Client: The target is a DUF1579 domain-containing protein from Asticcacaulis.

Target sequence: MKLSAALGSGLLFVLASAAHAADLTPQQALLSLEGEWSGALEHRDYQSDKWFALPVNRTVKVLEDKTTVLETSRYDDGPKTGIVYIYSLSGFEPNDKTLASASFRKGKPASEDRETVSLAKGATAENWTLYFDSTATDDDRPASIRVTMTYQDNAYTTLKEIDFTDDATENRITRNRSHMKRFKP

Starting minibinder: DEVIEELQRLIDQFDNGHMKLPDPEKDPIFDRVPPKFRKKMKKLRKKADEIRDDDDLTSNEKFDKIWGIRRKMLRAMKKEVKKLKKKKKK

Folding the sequences together gives this model.
Amino acid sequence: MKLSAALGSGLLFVLASAAHAADLTPQQALLSLEGEWSGALEHRDYQSDKWFALPVNRTVKVLEDKTTVLETSRYDDGPKTGIVYIYSLSGFEPNDKTLASASFRKGKPASEDRETVSLAKGATAENWTLYFDSTATDDDRPASIRVTMTYQDNAYTTLKEIDFTDDATENRITRNRSHMKRFKP
Amino acid sequence: DEVIEELQRLIDQFDNGHMKLPDPEKDPIFDRVPPKFRKKMKKLRKKADEIRDDDDLTSNEKFDKIWGIRRKMLRAMKKEVKKLKKKKKK
């Protein structure tokens, strides 16, 4: 009896499929956002407790090093405040888990942030979820902050949530959310 | 009793993420709370209203600052409920 090497070939197809499905990284997901976006950022109003939206246009550019990202955001903050521009630079630290960023707005101090980034299981290039986790102190209370970014088919949403870790009776609170759609100029 | 229950209702709303701030000038419960506590809540509400009217702030900056005021209100209400409960035990 002759055993054919063809039986081993079937296992190679299975392994290749599994490897392909697992090749998206948090950095690759973020870099895939390069391009132009339009949508809205939403906040809660403290008088009515209703959501209100600010129109936003955003440009994401991956710089010449293929790792650093420049984000330019233009917010329409209504007739009194007007148009607001925010510029952010970001990149992963050498540990490939921490995203460091700096943001600038005219006439305001620079802001800096460091977030632990993770990718939800089952991600594909067309459908993924990233979590951006950080900690903060608000009025001497420790808090965990999570931004959830969900990408699907040239659109993404974000949800920013705050969990105050010193009070078990306080539920996780939604801070803001956004929805963005890829826009071709 | 009634004051404690109403303050606890407001605390529960804050703990559940409701953003609506109490208004000591309009909400009837604030006619029945201790005067020093009412004055503190009135000052905090005034600061939130001043932030809302500041055209140099973006909506995101206003939200962050008003969120801070909200946190101070929550702390003040929790502290006042503790004080009122101790008075009832005596």

Consultant: All structures and outcomes here are a model's predictions, untested by experiment.

Client: What does R52→Y do in the binder's third helix?

Consultant: It is predicted to be harmless, with no gain, so the starting design stays. Arginine rests against target Y46 and Q47, while tyrosine keeps only Y46, suggesting that this Q47 contact is dispensable.

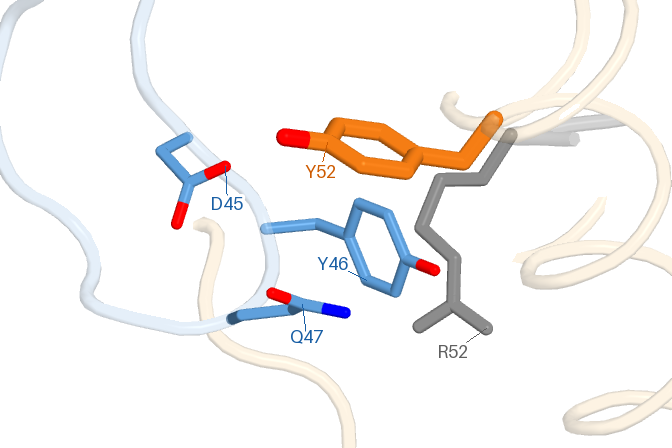
R52→Y beside target D45, Y46 and Q47, with the old side chain gray, the new one orange and target residues blue. Here and below, any dashes link polar atoms that lie close in one sampled model; the text counts only contacts that most of the models share.

Client: And R75→D, in the fourth helix?

Consultant: Binding is about as likely, by the model, and the edit is left out. Reversing the charge removes a salt bridge to target D139, which apparently matters little.

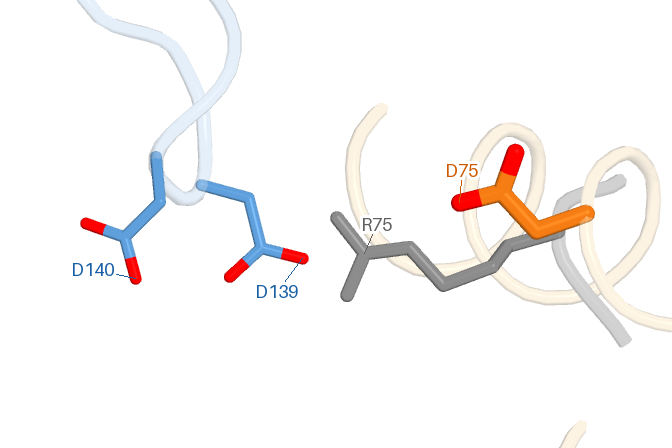
R75→D near target D139 and D140.

Client: What about E61→F in that helix?

Consultant: It is predicted to be harmful and is dropped. Glutamate forms salt bridges with target R105 and K108, which phenylalanine cannot do. That loss is a plausible cause, though the model cannot place this variant reliably.

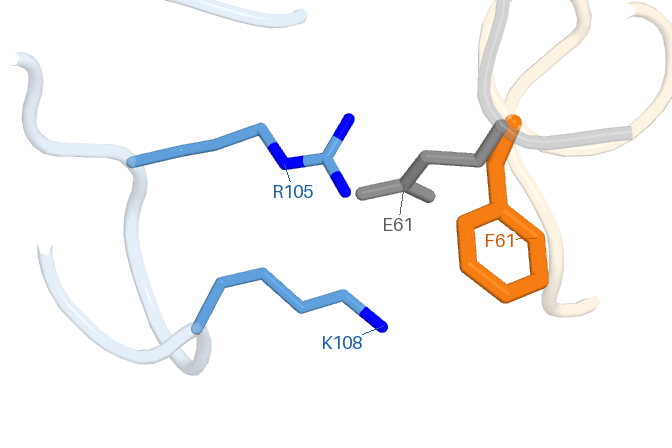
E61→F with target R105 and K108.

Client: How does the loop edit T58→S fare?

Consultant: The predicted effect is neutral, so threonine stays. The smaller serine gives up packing against target V84 and hydrogen-bonds to target R105, perhaps an even trade.

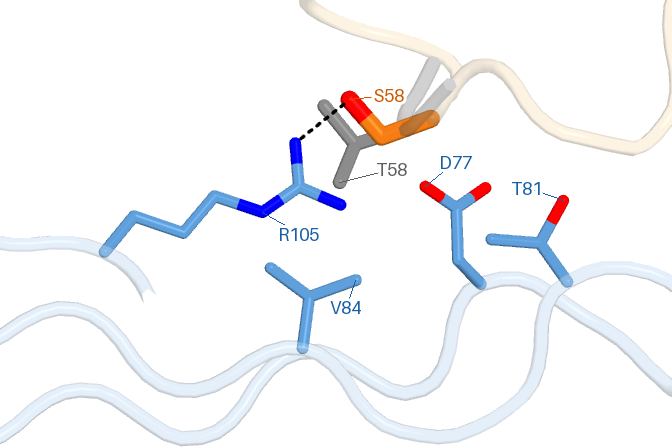
T58→S among target D77, T81, V84 and R105.

Client: Suppose M19→R, in a loop, comes with S59→D in the fourth helix?

Consultant: That variant is far less likely to bind, by the model, and is discarded. M19 originally lies against target R44, while S59 touches target F52 and L54 and hydrogen-bonds to D77. The new arrangement is uncertain, but each edit could bring like charges together, arginine by R44 and aspartate by D77. Neither can be blamed alone.

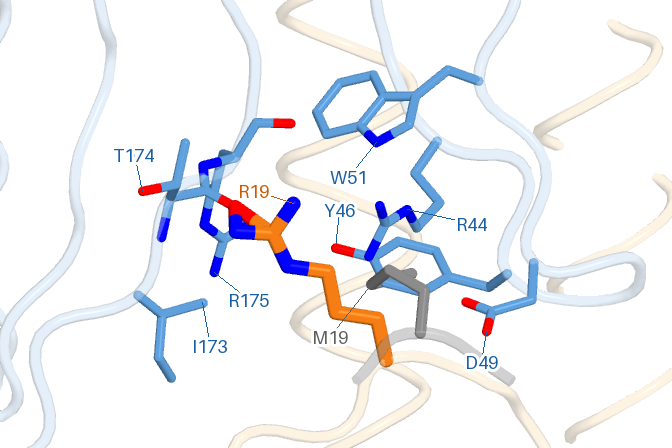
M19→R with nearby target residues, including R44, Y46 and D49.

Client: What happens with W67→H in the fourth helix?

Consultant: It is predicted to be harmless, without earning a place. Tryptophan hydrogen-bonds to target D138 and covers F164 and I173. Histidine instead packs against target R175 and hydrogen-bonds to it, which may compensate.

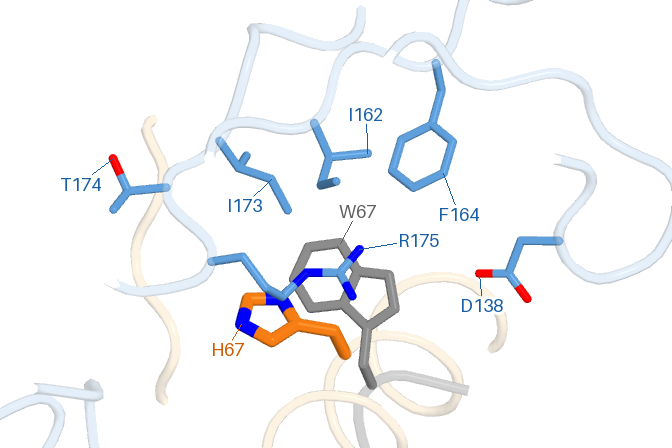
W67→H with target residues including D138, F164, I173 and R175.

Client: And the loop edit H18→F together with E61→D?

Consultant: The pair is predicted to be helpful, giving the best design so far. H18 only grazes target R44 and D49, whereas F18 settles against D49. The shorter D61 keeps the salt bridge to target R105 but loses K108, and binder T58 gains a hydrogen bond to R105. Added packing or a better fit around R105 could be responsible, but the edits are not separated.

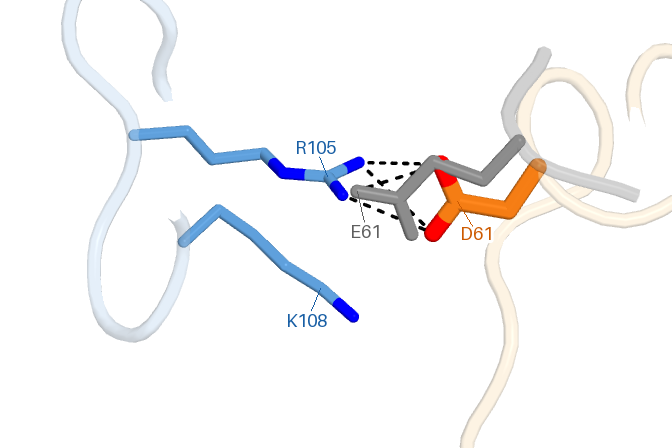
E61→D beside target R105 and K108.

Client: On that background, what does F14→I do in the first helix?

Consultant: The modelled likelihood of binding hardly moves, so F14 remains. Both hydrophobic side chains only brush target I173.

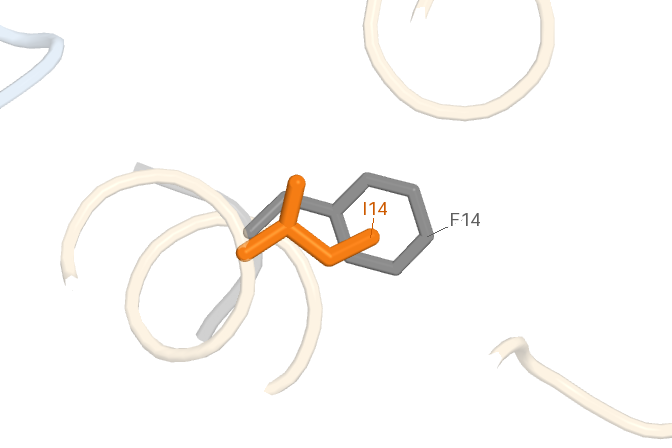
F14→I, with no target residue close enough to draw.

Client: How about A48→V in the third helix?

Consultant: By the model, this variant is more likely to bind, and it becomes the best design so far. Both residues touch target Y46, although hydrogen bonds to it from the binder's A48 backbone and D49 disappear. Valine's larger nonpolar surface may suit the ring better. Elsewhere, binder F63 shifts from target R175 to F52.

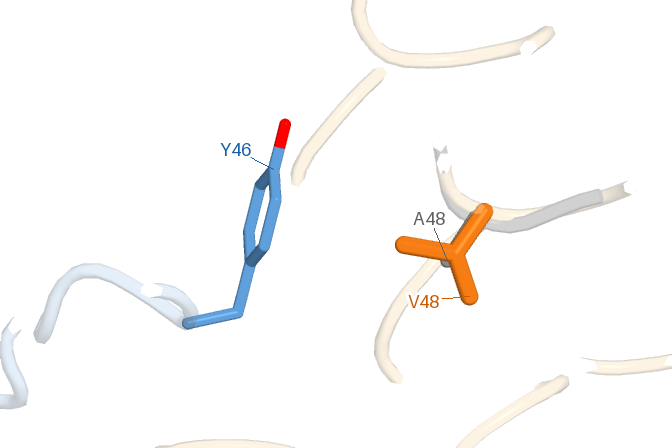
A48→V beside target Y46.

Client: What does W67→F give?

Consultant: It is predicted to be helpful and is carried forward. Tryptophan here contacts target I162, F164, I173 and R175, and phenylalanine keeps all but I162. The smaller ring may fit this largely hydrophobic patch more comfortably.

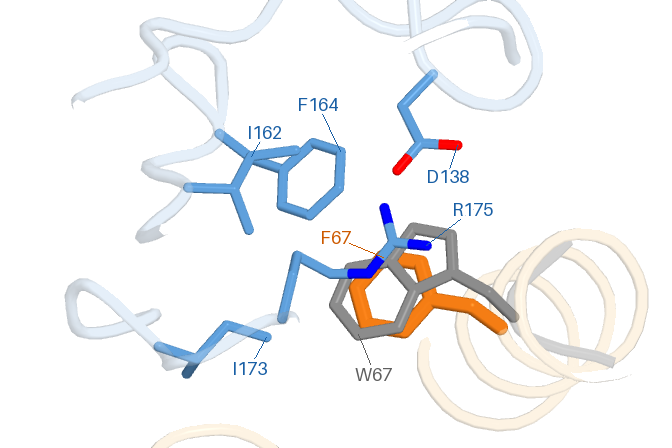
W67→F among target D138, I162, F164, I173 and R175.

Client: And F14→M?

Consultant: Binding becomes less likely, by the model, so F14 stays. Methionine skims target I173 just as phenylalanine and isoleucine do, so the contacts do not explain the decline.

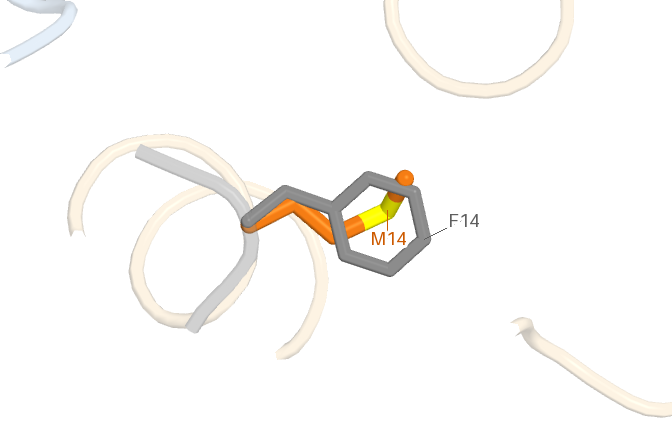
F14→M, with no target residue near enough to show.

Client: What comes of T58→I?

Consultant: It is predicted to make little difference and is not kept. Isoleucine still touches target V84 and replaces the hydrogen bond to target R105 with packing, so that bond seems optional.

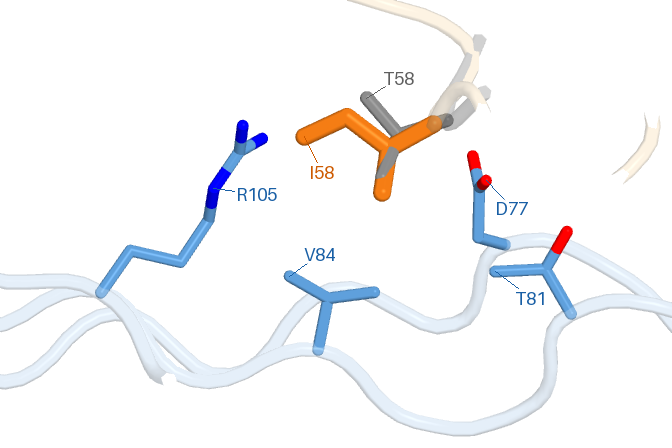
T58→I with target D77, T81, V84 and R105.

Client: What about D15→N in the first helix, with G17→E in the following loop?

Consultant: Together they are predicted to be very harmful, and both are dropped. D15's backbone hydrogen bond to target N171 and G17's to target R44 vanish, and E17 meets target I173 and T174 instead. Binder N16 and M19 also lose their holds on N171 and R44. A side chain replacing glycine may displace the loop, though this variant does not isolate that edit.

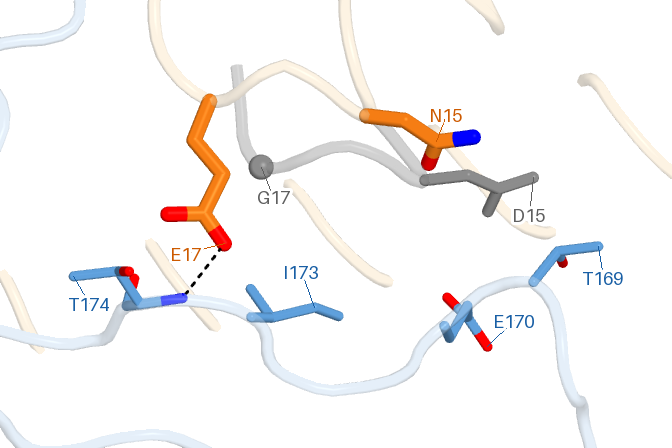
D15→N and G17→E near target T169, E170, I173 and T174.

Client: And D15→A with R71→Q in the fourth helix?

Consultant: This variant is more likely to bind, by the model, and is now the best design so far. Alanine keeps the backbone bond to target N171 while removing a negative charge near target D167 and E170. Glutamine stays against target F164 and removes a positive charge near target R141. R71's salt bridge to E170 goes, but binder K78 forms one. Reduced repulsion at either edited position may explain the gain.

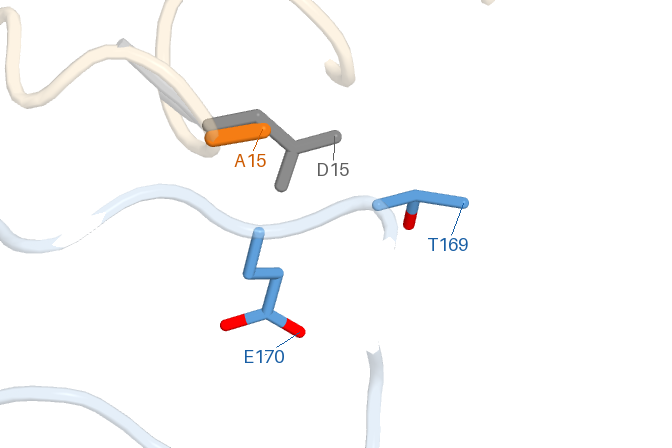
D15→A beside target T169 and E170.

Client: How do L21→Y, in a loop, and R45→T, in the third helix, fare together?

Consultant: They are predicted to be harmful, so neither stays. Tyrosine still touches target Y46 but loses leucine's backbone hydrogen bond with it, and threonine loses a glancing contact with target Q47. The backbone bond looks the larger loss, but either edit could contribute.

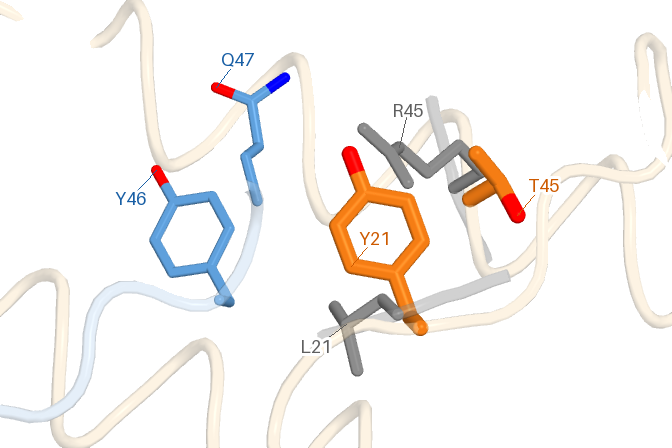
L21→Y and R45→T with target Y46 and Q47.

Client: What if F14→R accompanies F63→Y in the fourth helix?

Consultant: The model makes binding less likely, and the pair is set aside. Position 14 still hardly reaches target I173. Y63 keeps target H43 but exchanges packing against F52 for a hydrogen bond to the backbone of target R175. Lost aromatic packing or the new charge at 14 could be the cost.

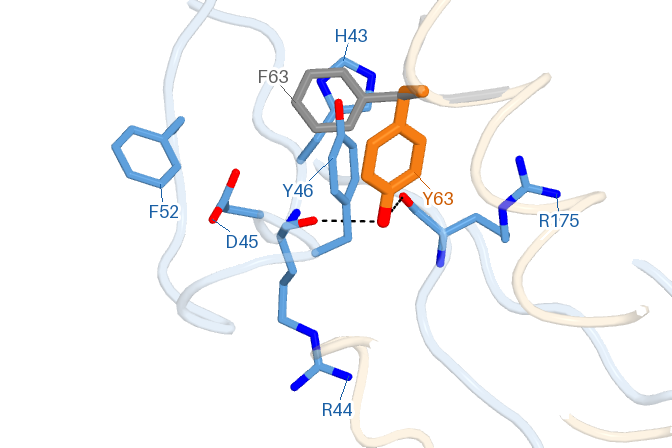
F63→Y with target residues including H43, F52 and R175.

Client: And R70→E in the same helix?

Consultant: It is predicted to be very harmful, so arginine stays. R70 scarcely touches target I173, whereas glutamate lies against target Y46. Meanwhile, binder A15 loses target E170 and N171, and binder M19 loses target R44. The charge reversal seems to unsettle the interface well beyond its own position.

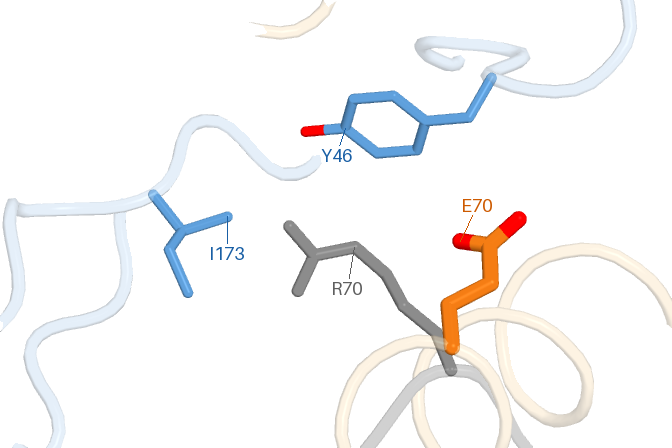
R70→E with target Y46 and I173.

Client: What do M19→Y and R75→K do together?

Consultant: They are predicted to be harmless but no improvement, and are not adopted. Tyrosine preserves methionine's contacts with target R44 and D49 and adds a hydrogen bond to the backbone of target T174. Lysine loses the salt bridge to target D139. These changes may cancel, or both may be minor.

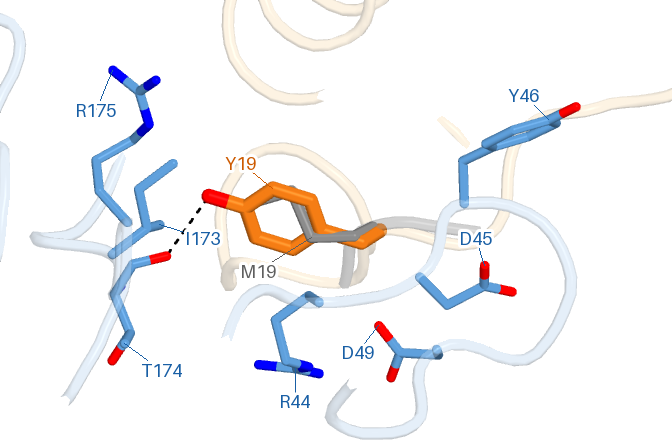
M19→Y with target residues including R44, D49 and T174.

Client: Which design is best overall?

Consultant: The one carrying D15→A, H18→F, A48→V, E61→D, W67→F and R71→Q. By the model, it is far more likely to bind than the start, and its interface is predicted with confidence.

Its sequence: DEVIEELQRLIDQFANGFMKLPDPEKDPIFDRVPPKFRKKMKKLRKKVDEIRDDDDLTSNDKFDKIFGIRQKMLRAMKKEVKKLKKKKKK

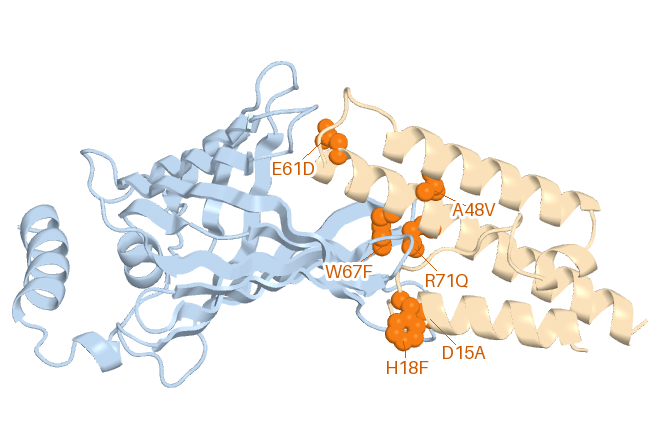
The whole complex, with the target pale blue, the binder pale orange and side chains that differ from the start as orange spheres.

Client: So what does this target want from a binder?

Consultant: The predictions favor two gripping regions. In one, binder A15, N16, G17 and L21 hydrogen-bond to target N171, R44 and Y46, mostly through the backbone. A small, uncharged residue appears to suit position 15, glycine 17, and methionine or tyrosine 19. Also near target Y46, valine is favored over alanine at binder position 48.

The other region is the fourth helix. The predictions favor S59 bonding to target D77, acidic residues at 61 and 64 facing target R105 and R175, and hydrophobic side chains at 63, 66 and 67, particularly phenylalanine at 67 against target F164 and I173. Binder positions 52, 58 and 75 tolerate the substitutions tried.

They disfavor phenylalanine at 61, methionine at 14 and especially glutamate at 70, so even residues with little target contact can matter. Less certainly, because the evidence comes from paired edits, they argue against placing like charges together or disturbing the backbone bonds along binder positions 15 to 21.